Designing a minibinder against RsfS

How does a small helical protein grip a surface where aromatic and aliphatic side chains lie beside acids and hydroxyls? Covering the oily groups releases water, but any polar group buried along with them needs a new partner. That is the problem posed by this site on ribosomal silencing factor RsfS from Betaproteobacteria.

The target: MGPEKLAKIAVAALEDVKGRDIRAFNVRKMTALFDKVIIASGDSNRQVRALANNVCEEVRKAGGKVYSTEGGQAGEWVLVDLGAVVVHVMQPAVRQYYNLEEIWGTPQRPAPRKSPVRKTAASGTGTAARRKAR

The starting binder, 64 residues long: HHLMTSTEKFDFIINVYMYIADNDFTREEKEEILSEAKEILKENGASRTLMILFESLAEIALNQ

Binder helix 1 lies against target W77, Y98, L100 and I103, while helix 3 runs from target S68 and L79 to F34 and W104. Every structure and outcome here is a computed best guess, not a measurement. Substitutions are always in the binder, and each mutant is built on, and compared with, the best design so far.

Q: Is the binder worse after R48→M + S56→E?

A: Yes, it is predicted to bind far worse. In helix 3, M48 loses arginine's packing on target Y67 and salt bridge to D81. E56 adds a hydrogen bond to target W104, but the binder shifts and its L53 and I60 lose contacts. Glutamate may be too large here, though neither substitution is tested alone.

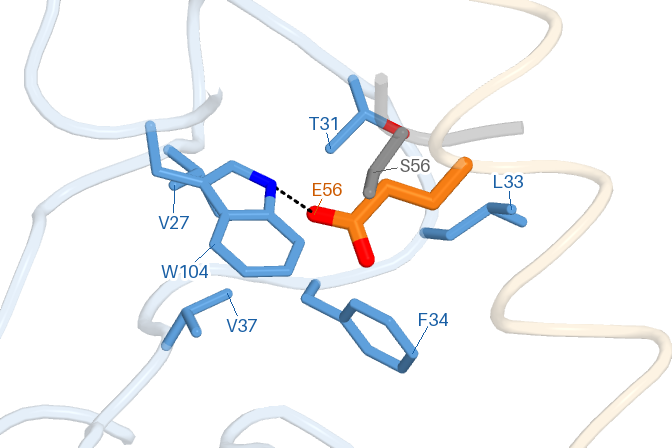
S56→E near target T31, F34 and W104, with the old side chain gray, the new one orange and target residues blue. Throughout, dashed lines are the polar contacts of just the one model drawn; some don't hold up in repeat predictions, and the text doesn't count them.

Q: Can you tell me whether D11→E + R48→E improves or worsens binding?

A: Neither; the prediction looks neutral. On helix 1, E11 preserves the hydrogen bond to target Y98. E48 gives up target Y67 and D81, while binder T49 picks up a hydrogen bond to that aspartate. The salt bridge therefore seems dispensable.

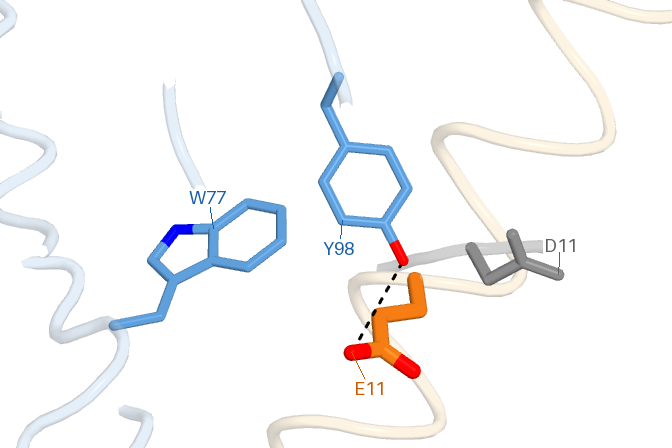
D11→E beside target W77 and Y98.

Q: Would E29→A + L50→F hurt how this binder sticks?

A: Yes, it is predicted to hurt. Position 29, on helix 2, has no steady target contact either way. F50, on helix 3, meets target E70 as leucine does, but its bulk may cause the accompanying shift in pose. The contacts leave the cause unclear.

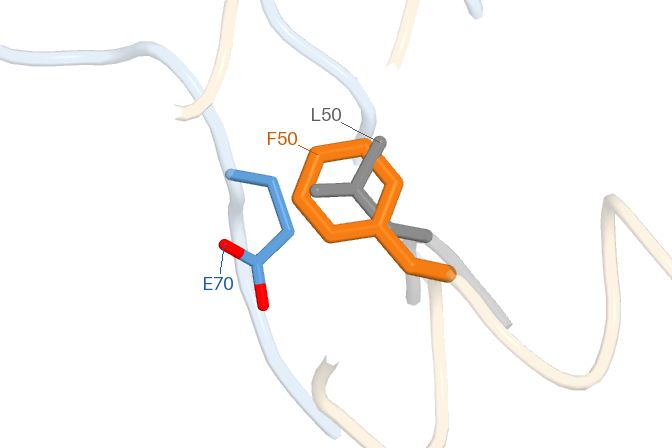
L50→F beside target E70.

Q: What is your estimate: does F10→E + Q64→E improve, impair or maintain binding?

A: It likely impairs it, by a large predicted margin. F10, on helix 1, rests against target E70, W77 and L79; glutamate keeps only W77. The binder's last residue loses just a glancing contact with target R109, so the likelier problem is an acid on an oily patch beside another acid.

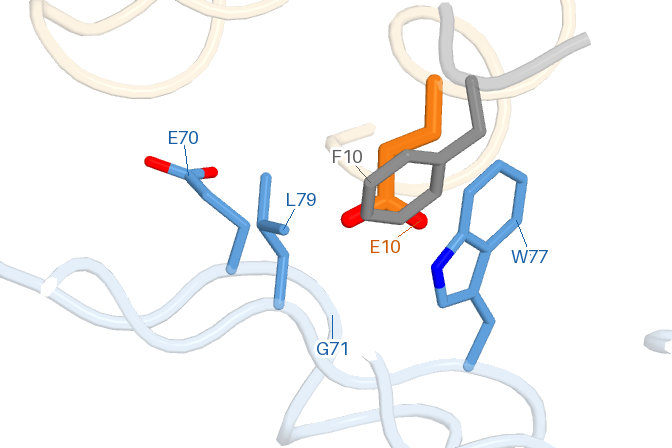
F10→E among target E70, W77 and L79.

Q: N15→K + S56→A: keep or toss?

A: Keep; predicted binding improves, making this the best design so far. K15, on helix 1, grazes target Y97, where asparagine has no steady contact. A56 stays against target T31 and F34, and shedding a hydroxyl may suit that aromatic neighbor. Either substitution could be responsible.

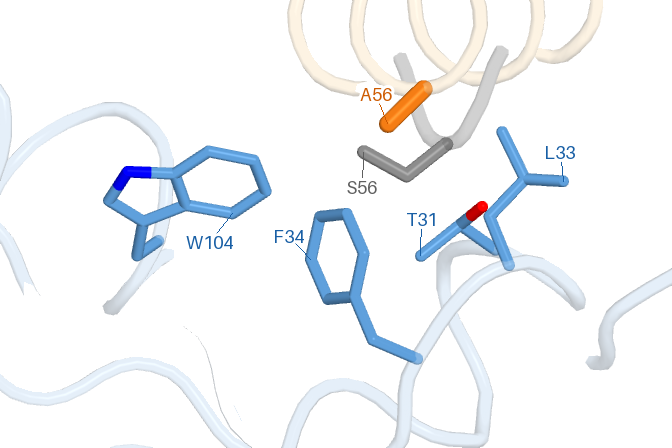
S56→A near target T31, L33, F34 and W104.

Q: Does S47→Y make a worse binder than the best design so far?

A: No, it is expected to bind about the same. This loop position loses its hydrogen bond to target E70, and tyrosine finds no lasting partner. New contacts from binder R48 and T49 to target S68 and T69 may compensate. S47 stays.

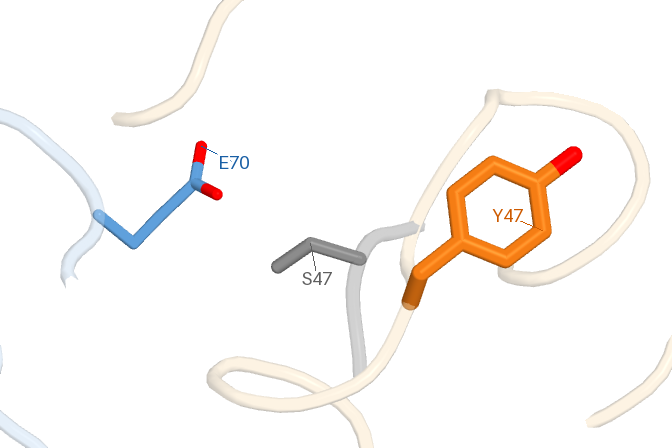
S47→Y beside target E70.

Q: Does Y17→L improve or worsen binding?

A: It worsens predicted binding greatly. The helix 1 tyrosine lies against target I103, which leucine apparently cannot reach. The pose shifts and neighboring binder M18 also leaves that isoleucine, suggesting that the ring anchors this end of the helix.

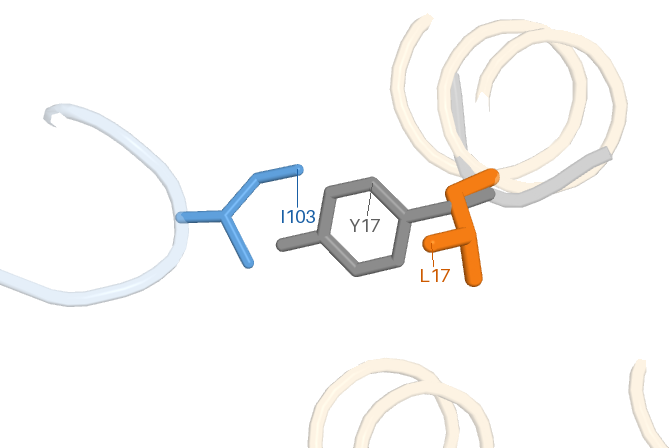
Y17→L near target I103, with the old binder laid onto the new pose.

Q: Would T49→N + A56→Q hurt the binder's grip?

A: Yes, it is predicted to hurt badly. On helix 3, N49 retains the hydrogen bond to target S68 but stops touching E70. Q56 trades packing on target T31 and F34 for contact with W104, including a hydrogen bond. As with glutamate, a long side chain at 56 may push the helix out of place.

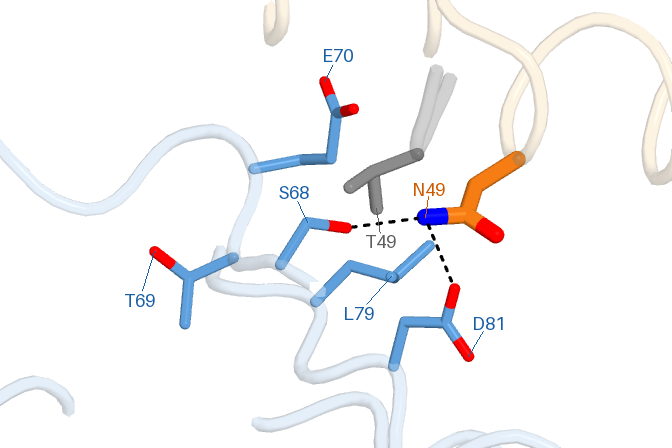
T49→N among target S68, E70, L79 and D81.

Q: Would you expect I14→L + Y19→L to improve, impair or maintain binding?

A: The prediction is that it impairs binding. Both sit on helix 1, where position 19 makes no steady target contact before or after. L14 still meets target W77, Y98 and L100, but the pose shifts and binder M18 leaves target I103. Isoleucine's branching may fit better, though the contacts cannot settle that.

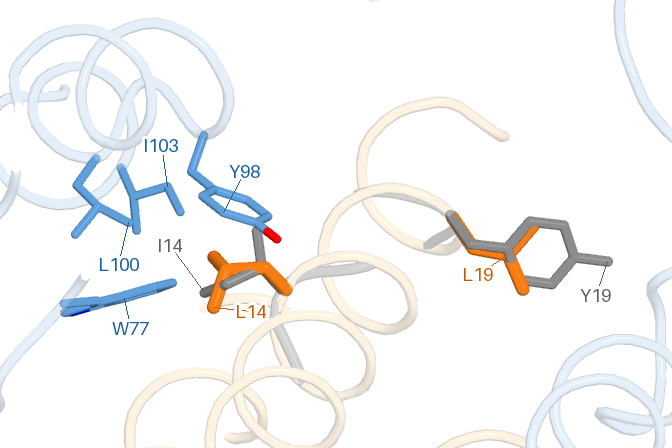
I14→L + Y19→L with target W77, Y98, L100 and I103, the old binder laid onto the new pose.

Q: F10→K + L50→R: keep or toss, binding-wise?

A: Toss; modelled binding worsens. Both new side chains retain the old contacts and form salt bridges with target E70, and K10 also hydrogen-bonds to the backbone of target W77. However, binder L53 leaves target L79. Perhaps the new pairings do not repay the cost of stripping water from these charges.

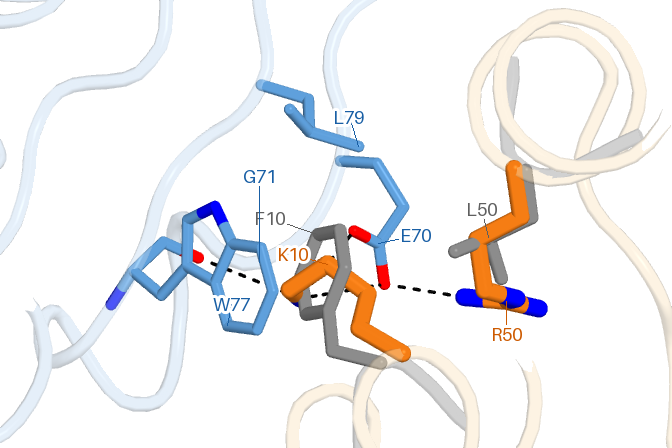
F10→K + L50→R near target E70, W77 and L79.

Q: Is the binder worse after F10→V + E59→I?

A: Yes, far worse in the prediction. Of phenylalanine's partners, the small valine reaches only target W77. On helix 3, I59 touches target L33 but cannot make glutamate's hydrogen bonds to target T31 and the A32 backbone. Both losses plausibly matter.

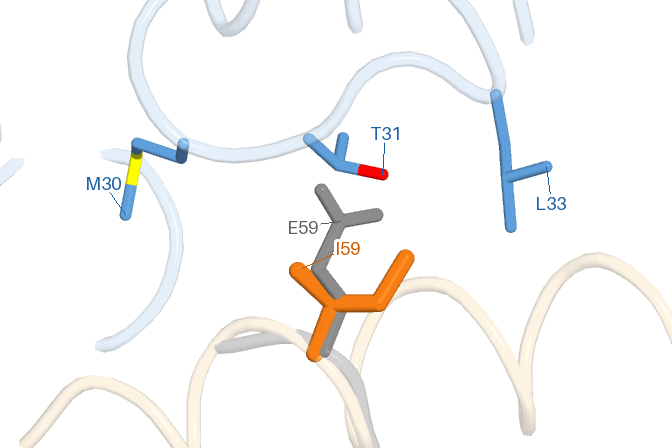
E59→I near target M30, T31 and L33, with the old binder laid onto the new pose.

Q: Can you tell whether I14→R + Y17→F improves or worsens binding?

A: It sharply worsens computed binding. The mutant cannot be placed reliably on the target, so its contacts are unknown. Driving a charge into isoleucine's place among target W77, Y98 and L100 is a plausible cause, although losing the hydroxyl at 17 may contribute.

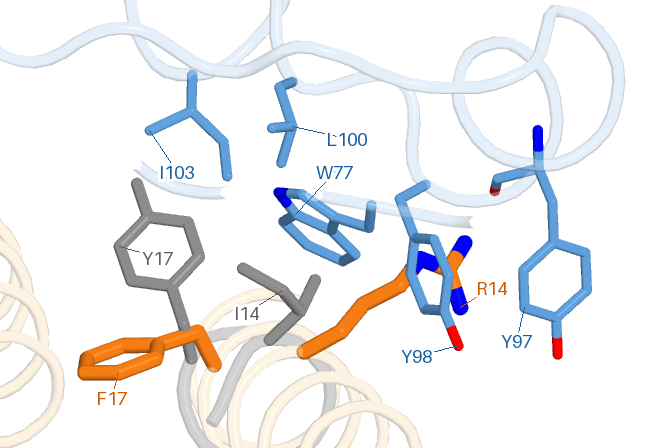
I14→R + Y17→F laid onto the earlier design's pose, near target W77, Y98, L100 and I103.

Q: Would K15→D hurt how the binder sticks?

A: Yes, a large loss is predicted. Position 15 leaves target Y97 for P116, binder F12 and Y19 also meet the target's tail, and binder L57 loses target I103. Reversing the charge seems to favor a different pose, even though lysine's own contact is light.

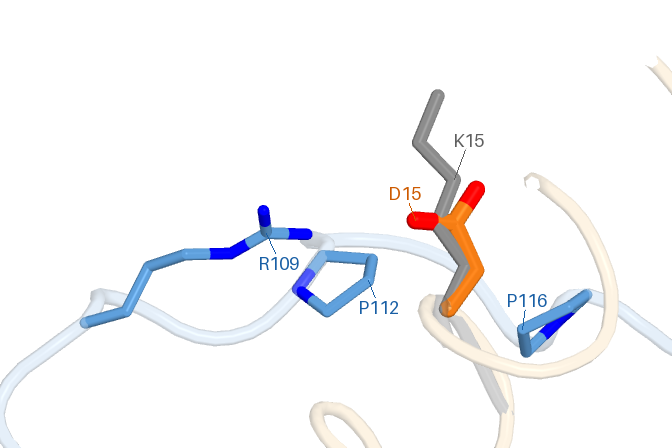
K15→D with target R109, P112 and P116, the old binder laid onto the new pose.

Q: What is your estimate for T7→M: improved, impaired or maintained binding?

A: Improved, by prediction, and this becomes the best design so far. On helix 1, threonine's hydrogen bond to target E76 gives way to packing against target E76, W77 and Y98. Flexible, nonpolar methionine probably helps by covering aromatic surface beyond threonine's reach.

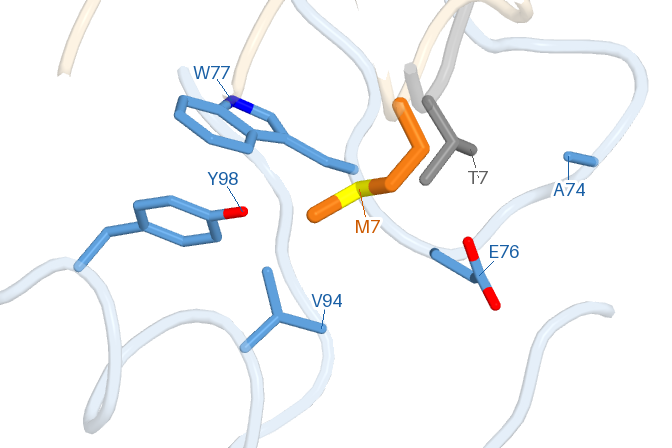
T7→M among target E76, W77 and Y98.

Q: F10→W + E59→Q: keep or toss?

A: Toss; expected binding falls steeply. W10 keeps target W77 but exchanges E70 and L79 for H88, Y98 and L100, while binder I14 loses target W77. Q59 retains glutamate's hydrogen bonds but no longer rests against target T31. The larger ring may crowd its neighbors, or the lost charge may matter.

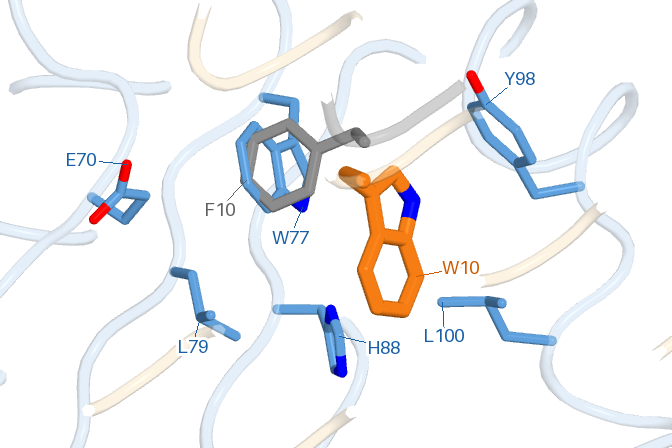
F10→W among target W77, L79, H88, Y98 and L100.

Q: Does R48→F + E59→L make a worse binder?

A: Yes, it is modelled to bind worse. Position 48 leaves target Y67 and merely brushes R131. L59 still touches target T31 but cannot hydrogen-bond to it or to the A32 backbone. Since position 48 has lost contacts harmlessly before, 59 is the likelier cause.

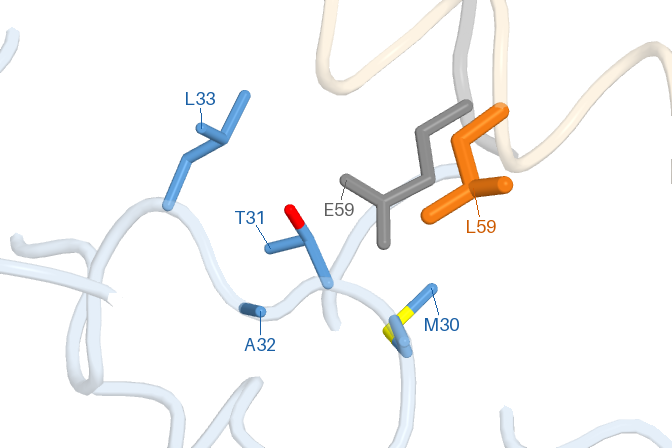
E59→L beside target M30, T31, A32 and L33.

Q: Does E55→L + I60→V improve or worsen binding?

A: It improves predicted binding, and both helix 3 substitutions are kept. Their own contacts do not explain why: position 55 still grazes target L33, and 60 still meets target M30 and W104. The binder shifts, its F10 moving from target E70 and L79 toward H88, Y98 and L100, so the gain may come from better overall seating.

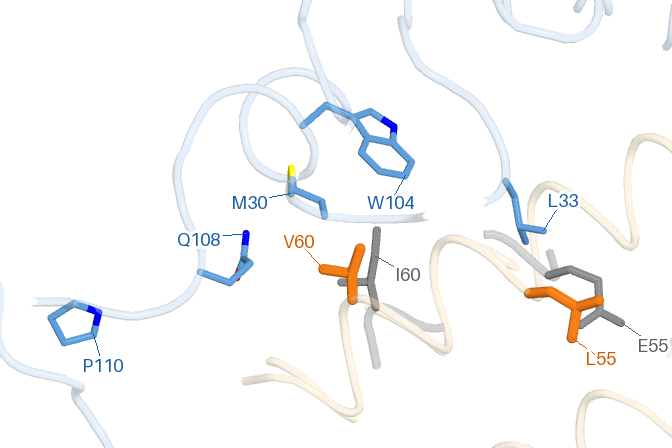
E55→L + I60→V near target M30, L33 and W104.

The best design overall carries T7→M + N15→K + E55→L + S56→A + I60→V. It is predicted to bind far better than the start, with a confidently modelled interface.

Its sequence: HHLMTSMEKFDFIIKVYMYIADNDFTREEKEEILSEAKEILKENGASRTLMILFLALAEVALNQ

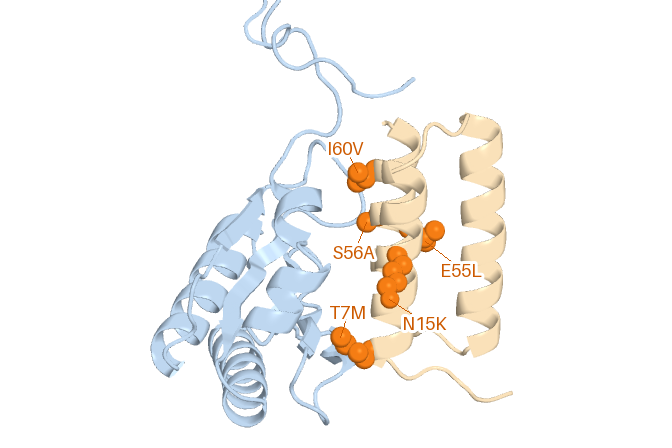
The final complex, with the target pale blue, the binder pale orange and side chains that differ from the start as orange spheres.

So what does this target want? On binder helix 1, the predictions favor nonpolar M7, F10 and I14 over the patch around target W77 and Y98, with Y17 reaching target I103. Alongside them, an acid at binder position 11 hydrogen-bonds to target Y98, and lysine at 15 to target Y97. On helix 3, they favor compact A56 and V60, with I52 and L57, against the surface around target F34 and W104. Binder T49 and E59 supply hydrogen bonds at either end.

The predictions argue against leucine at binder position 17 and aspartate at 15. More tentatively, since these substitutions come in pairs, they discourage charge at 10 or 14, resizing F10, long polar side chains at 56, bulkier ones at 50, and replacing E59. An added salt bridge or hydrogen bond is no promise of a predicted gain when nearby packing is lost.